# Side-chain replacements in a nanobody against a STAS/SEC14 domain-containing protein

The target is a STAS/SEC14 domain-containing protein, or possibly one domain of it: MRFEDSNYYKTLASKKIVLKTGTFYFTKHFCISEINEGVHLGFKEAQNIIMALFEHYGEELKIGFISNRINSYSLDIREWMKFNETYNFLIATAIVTYNDLNFNIAIIEKYLSNMSIKKCNTLNEAISWIVNLKEFNIVNT

The site combines helical residues, including Q47, I50, M51, F54, E55, F83, E85, T86 and Y87, with loop residues such as E59, E60, L61 and N88. It offers hydrophobic surface alongside several acidic side chains.

The starting binder is a 115-residue nanobody: QLQLVESGGGLVQAGGSMRLSCAASRNIFLMRIGWHRQAPGKQRELVAKIALRKTDYADSVKGRFTISRDNTKNTVYLQMNSLKVEDTAVYYCAARQLNRRETYWGQGTQVTVSS

Computed backbone of the complex, before any changes:
């Protein structure tokens, strides 16, 4: 399900950002990404996404990240991990998949990652997990 | 480690101009970089900073000083115009990676504005 078609879009304040790589929704404490079909997220593509995050959230960036994989795309996971190691901006990542291929890719990414990743089957599962993380205290707002 | 080397300081007459440079030893992408100054007997103060596409200036230098950077040369500049005697200080370049707490400082360069 696209984030814009979800009930969360109606109830969560978000800023929509459209890049060449995809569409991003910046909420107060987490970002939802929906990468375009056939995109490869290499070093330059990751830089552009991370710059957009810092520009929106500010110089002290600490957020949750939801990768809503409604399309098929490829990611250089080692480059993404290097950015998080360098800047330490991700508290947790949820990956939402809708088919067996993307599910298996997400498992490999979780295995290779040095950060907290949860594989989810729905946007509701991902958002519920992220908003209940103690690091955010989102329930108290 | 990040190393910062300032250059361009010296003696200038009041009303004159000067450009300071800060060369970084590595890529300055996604860094907060600033110029600070310390006059004799005073605390070090922020003069100008640049991060991403945003610049910010101390009130005492707004309209006279301009910070800029060249990411291909890993260098940050401070263009100082309409210099006043009260601008006399040691000028320091400082840099910090975004989301990191450690600040790296240059050795400083003396700027002396004579009347």
């Amino acid at each position: 399900m696209r984030f814009e078609d979800s009930n969360y879009y109606k109830t969560l304040a978000s800023k929509k950002i459209v890049l060449k790589t995809g569409t991003f929704y910046f909420t107060k404490h987490f970002c939802i990404s929906e990468i375009n079909e056939g995109v490869h997220l290499g070093f330059k593509e990751a830089q552009n996404i991370i710059m957009a995050l810092f520009e929106h959230y500010g110089e002290e960036l600490k957020i949750g990240f939801i990768s809503n994989r409604i399309n098929s795309y490829s990611l250089d996971i080692r480059e993404w991990m290097k950015f998080n190691e360098t800047y330490n901006f991700l508290i947790a990542t949820a990956i939402v998949t809708y088919n067996d291929l993307n599910f298996n890719i997400a498992i490999i990414e979780k295995y290779l990652s040095n950060m907290s990743i949860k594989k989810c089957n729905t946007l509701n599962e991902a958002i519920s997990w992220i908003v209940n993380l103690k690091e955010f205290n989102i329930v108290n707002t | 480690q990040l190393q910062l080397v300032e250059s361009g300081g010296g003696l200038v007459q009041a009303g004159g101009s000067m450009r300071l440079s800060c060369a970084a030893s590595r890529n300055i992408f996604l860094m907060r970089i600033g110029w600070h100054r310390q006059a004799p007997g005073k605390q070090r103060e922020l003069v100008a900073k640049i991060a991403l596409r945003k610049t910010d200036y101390a009130d005492s230098v707004k309209g006279r000083f301009t910070i800029s950077r060249d990411n291909t040369k890993n260098t940050v500049y401070l263009q100082m115009n309409s210099l006043k005697v009260e601008d006399t200080a040691v000028y320091y370049c400082a840099a910090r990676q975004l989301n990191r707490r450690e600040t790296y400082w240059g050795q400083g360069t003396q700027v002396t504005v004579s009347s």

Numbering runs sequentially along each chain, with no antibody scheme applied. All structures and binding effects here come from computation, not experiment.

## 1. L to R at position 52

Replacing L with R at position 52, in the binder's CDR2, makes the modelled interaction much weaker. L52 rests against target F54, while the arginine variant has no reliable pose. A charged group is probably a poor substitute beside that aromatic ring, even with glutamates nearby.

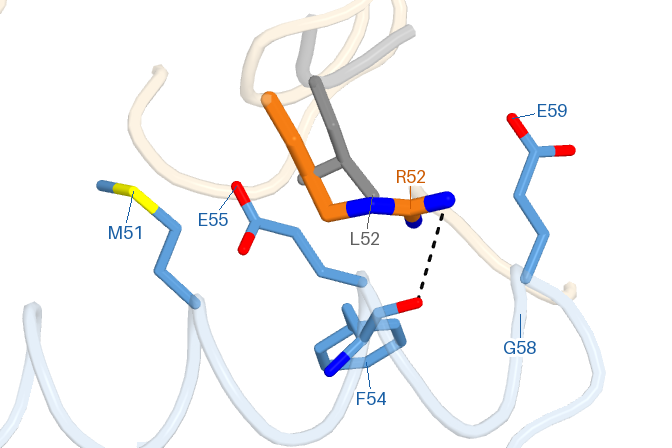
L to R at position 52, with the old side chain gray, the new one orange, and target residues including F54 and E55 blue. Throughout, dashed lines are the polar contacts of just the one model drawn; only those that persist from model to model count as bonds in the text.

## 2. R to M at position 53

With R to M at position 53, also in CDR2, the nanobody is predicted to bind far worse. R53 forms a salt bridge with target E55. The variant cannot be placed with confidence, plausibly because methionine keeps much of the length but none of the charge.

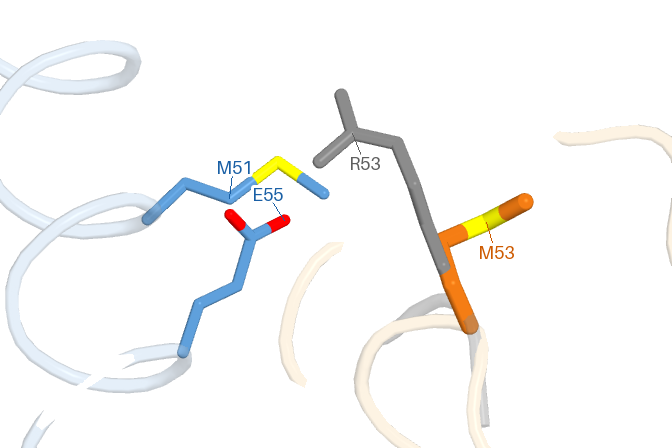
R to M at position 53, beside target M51 and E55.

## 3. L to V at position 30

L to V at position 30, in CDR1, weakens the modelled interaction. Leucine touches target F54 and Y87, and the shorter valine may not reach them. The variant's pose is too uncertain to confirm this.

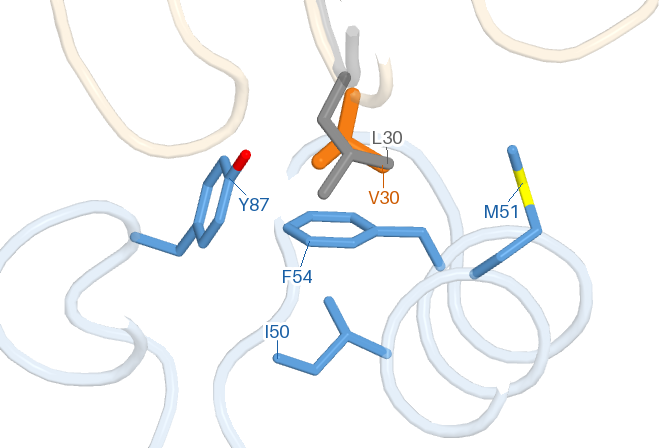
L to V at position 30, with target I50, M51, F54 and Y87.

## 4. N to F at position 99

In CDR3, N to F at position 99 gives much worse predicted binding. N99 nestles against target F54, E60, L61 and Y87, shares a backbone-to-backbone hydrogen bond with E59, and hydrogen bonds to the backbones of L61, Y87 and N88. No dependable pose emerges with phenylalanine, whose bulky nonpolar ring presumably cannot stand in for the amide in that network.

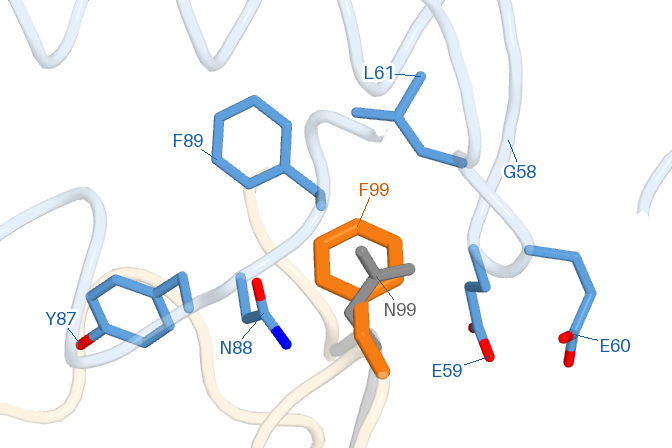
N to F at position 99, among target E59, E60, L61, Y87 and N88.

## 5. A to T at position 51

Predicted binding is essentially unchanged by A to T at position 51 in CDR2. Alanine contacts target E59. Threonine keeps that contact and adds a hydrogen bond, while binder L30 picks up target I50. The new bond may only repay the cost of removing water from polar groups. The starting sequence remains the best design so far.

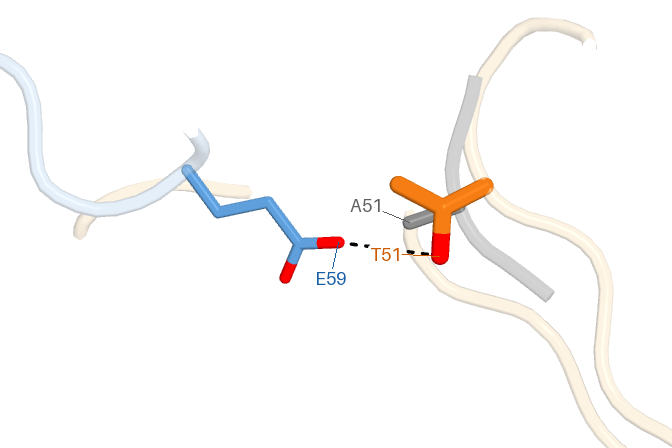
A to T at position 51, next to target E59.

## 6. R to E at position 53

The modelled interaction gets far weaker with R to E at position 53. An acid replaces the salt-bridge partner of target E55, so repulsion is a likely contributor, although there is no trustworthy pose to inspect.

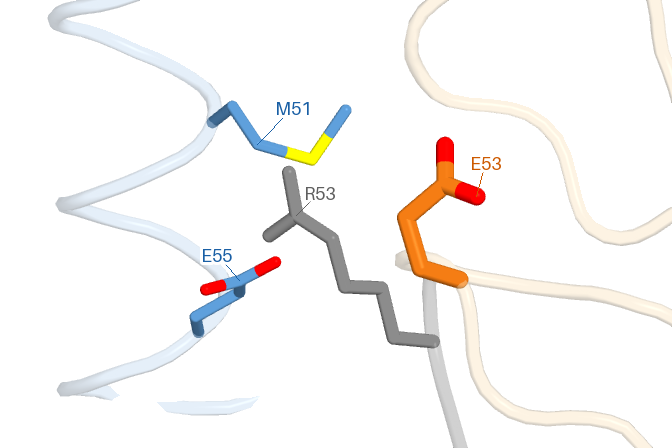
R to E at position 53, near target M51 and E55.

## 7. F to V at position 29

The variant with F to V at position 29, in CDR1, is predicted to bind better and becomes the best design so far. F29 contacts target Q47 and M51 and makes a backbone hydrogen bond to Y87. Valine keeps only the Q47 contact.

Its neighbours adjust, however. Binder N27 gains a hydrogen bond to target Q47, and L30 gains I50 and M51 while giving up F54. Binder N99 also stops packing against target Y87. The smaller side chain may let CDR1 settle more favorably against the helix.

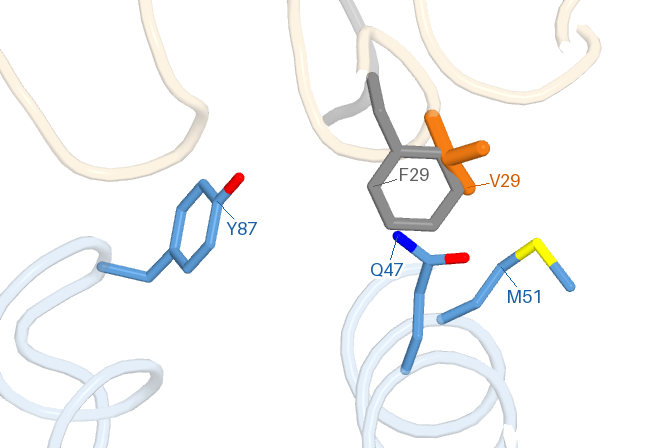
F to V at position 29, with target Q47, M51 and Y87.

## 8. V to L at position 29

Going on from V to L at position 29 worsens predicted binding, so V29 stays. Leucine retains target Q47 and reaches M51, but binder L30 loses target F83. Both larger residues tried here touch M51 and trail valine, which suggests that bulk at 29 interferes with the seating of L30.

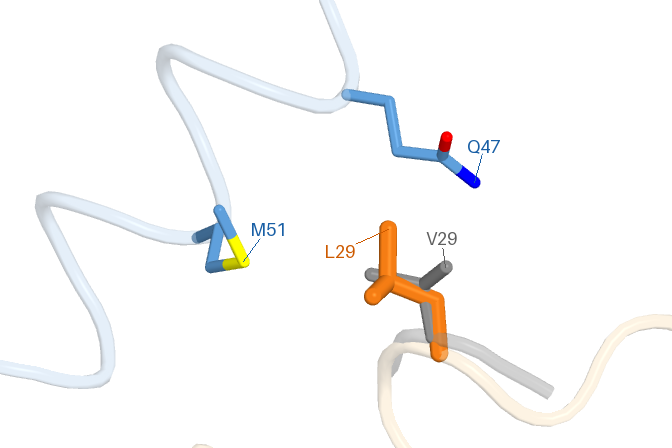
V to L at position 29, beside target Q47 and M51.

## 9. L to V at position 98

L to V at position 98, in CDR3, sharply weakens the modelled interaction. L98 lies against target F54 and E59, whereas the valine variant finds no convincing pose. Its shorter, beta-branched side chain probably cannot fill the same space.

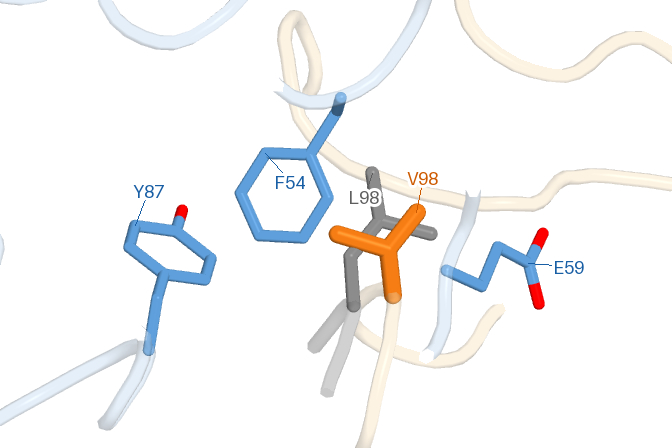
L to V at position 98, with target F54, E59 and Y87.

## 10. Q to L at position 97

The modelled interaction gets stronger with Q to L at position 97 in CDR3, and L97 joins V29 in the best design so far. Glutamine contacts target T86 and Y87, and leucine only Y87. The contacts alone do not explain the gain, though a nonpolar side chain may suit the tyrosine ring better.

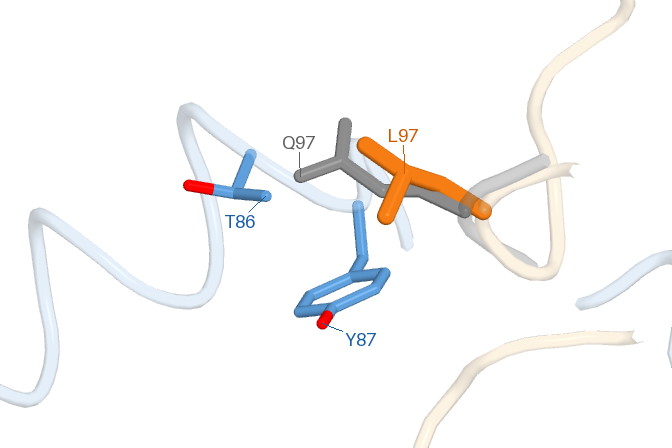
Q to L at position 97, next to target T86 and Y87.

## 11. L to K at position 98

With L to K at position 98, predicted binding is far worse. Leucine's packing against target F54 and E59 gives way to an uncertain pose. Lysine could in principle pair with E59, but a good nonpolar fit against F54 seems to matter more.

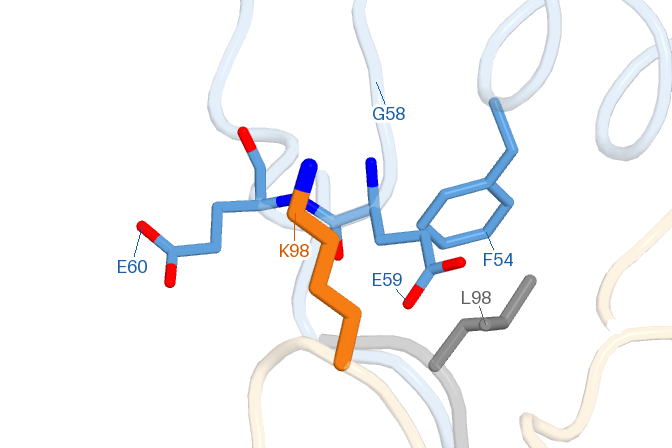
L to K at position 98, laid onto the earlier design's pose, near target F54, E59 and E60.

## 12. L to H at position 52

Replacing L with H at position 52 leaves the modelled interaction much weaker. In the best design so far, L52 touches target F54 and E55. Histidine touches M51 and E55 instead, and binder N99 loses target E60. Together with the arginine variant, this points to the value of hydrophobic contact with F54.

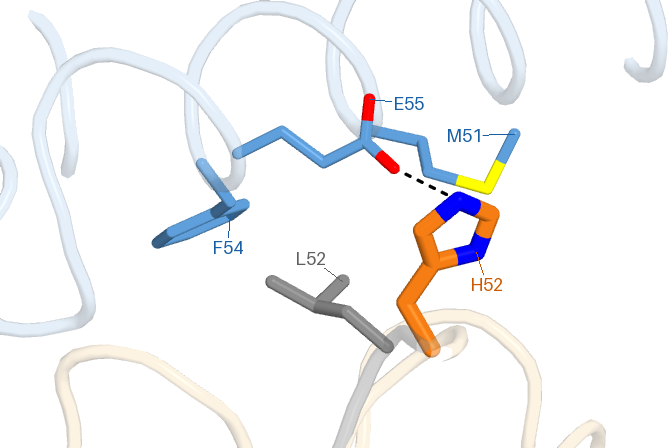
L to H at position 52, with target M51, F54 and E55.

## 13. R to W at position 53

The variant carrying R to W at position 53 is predicted to bind much worse. The salt bridge to target E55 disappears, and tryptophan only grazes M51 and E55. Flexible, acidic and aromatic replacements all fall well short here, so the positive charge is probably what counts.

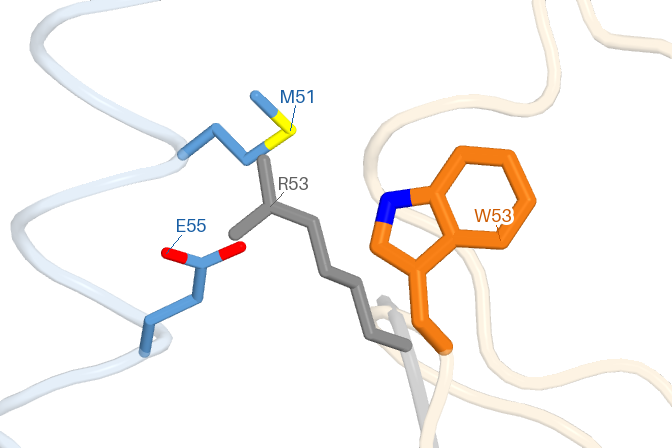
R to W at position 53, beside target M51 and E55.

## 14. L to Y at position 98

Predicted binding drops steeply with L to Y at position 98. Where leucine fits against target F54 and E59, tyrosine yields no reliable arrangement and may simply be too large. With valine and lysine also far behind, this position appears sensitive to both shape and polarity.

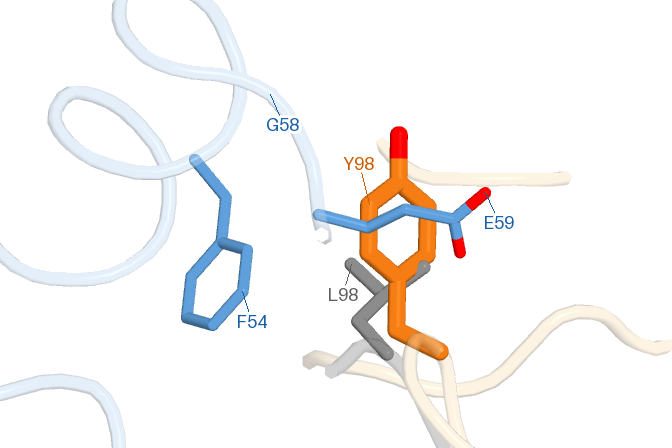
L to Y at position 98, near target F54, G58 and E59.

## 15. R to Y at position 100

R to Y at position 100, in CDR3, makes the modelled interaction weaker. Arginine hydrogen bonds to the backbones of target E85 and T86. Tyrosine keeps the T86 bond and leans on T86 and Y87, but that packing apparently does not make up for losing the E85 bond and the positive charge.

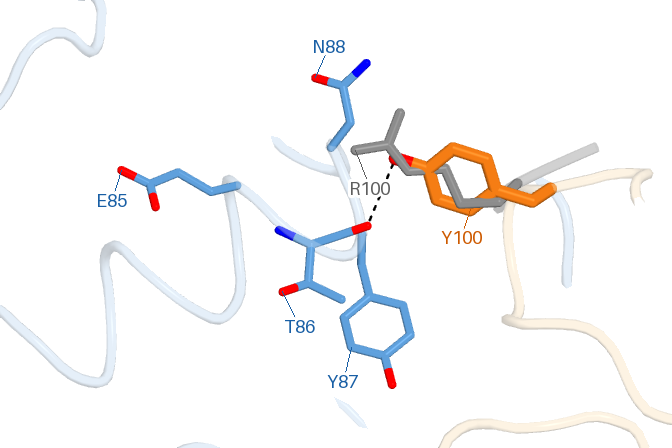
R to Y at position 100, with target E85, T86, Y87 and N88.

## 16. R to K at position 96

Predicted binding holds about level after R to K at position 96 in CDR3, and R96 is retained. Arginine forms a salt bridge with target E59, while lysine makes no lasting target contact. Binder R100 also trades its bonds to the E85 and T86 backbones for packing against Y87. The contacts leave it unclear why this costs so little, but the E59 bridge looks more dispensable than the one to E55.

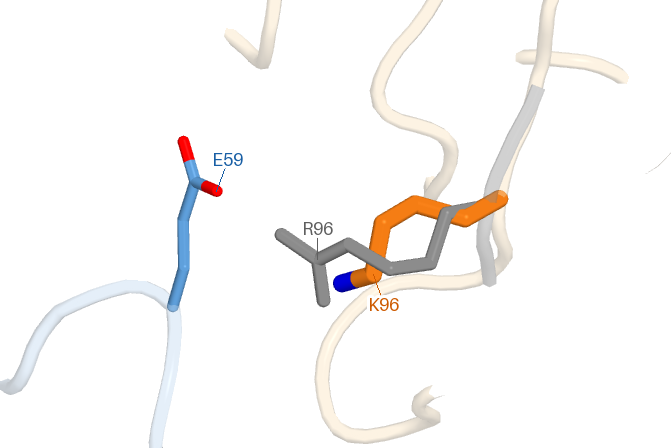
R to K at position 96, next to target E59.

## The final design and what this target wants

The best design overall carries F to V at position 29 and Q to L at position 97: QLQLVESGGGLVQAGGSMRLSCAASRNIVLMRIGWHRQAPGKQRELVAKIALRKTDYADSVKGRFTISRDNTKNTVYLQMNSLKVEDTAVYYCAARLLNRRETYWGQGTQVTVSS

It is predicted to bind far better than the starting nanobody, with moderate confidence in the modelled interface.

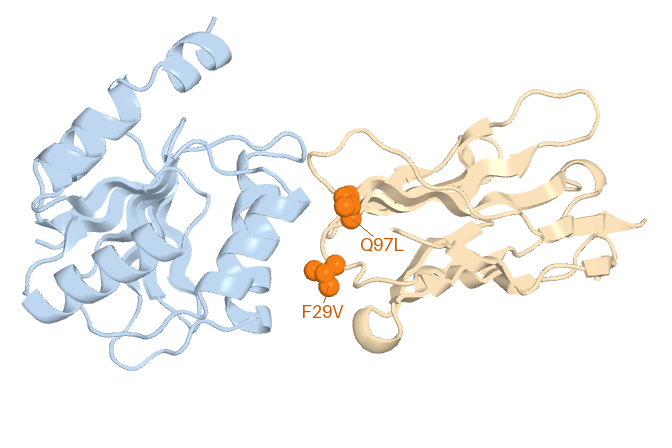
The whole final complex, with the target pale blue, the binder pale orange, and the changed side chains V29 and L97 as orange spheres.

The predictions favor leucines at binder positions 52 and 98 against target F54, a positive arginine at 53 facing E55, and asparagine at 99 bonding to the target backbone. These positions appear to carry the interface, since every replacement tried there brings a large predicted loss.

Around them, the models prefer a compact valine at 29, leucine at 30 reaching target I50, M51 and F83, leucine at 97 against Y87, and arginine at 100 by the E85 and T86 backbone. Binder positions 51 and 96 tolerate the modest replacements tried.

The predictions argue against polar or charged residues at 52, a smaller, bulkier or charged one at 98, removing the positive charge at 53, an aromatic ring at 99 or 100, shortening 30 and enlarging 29.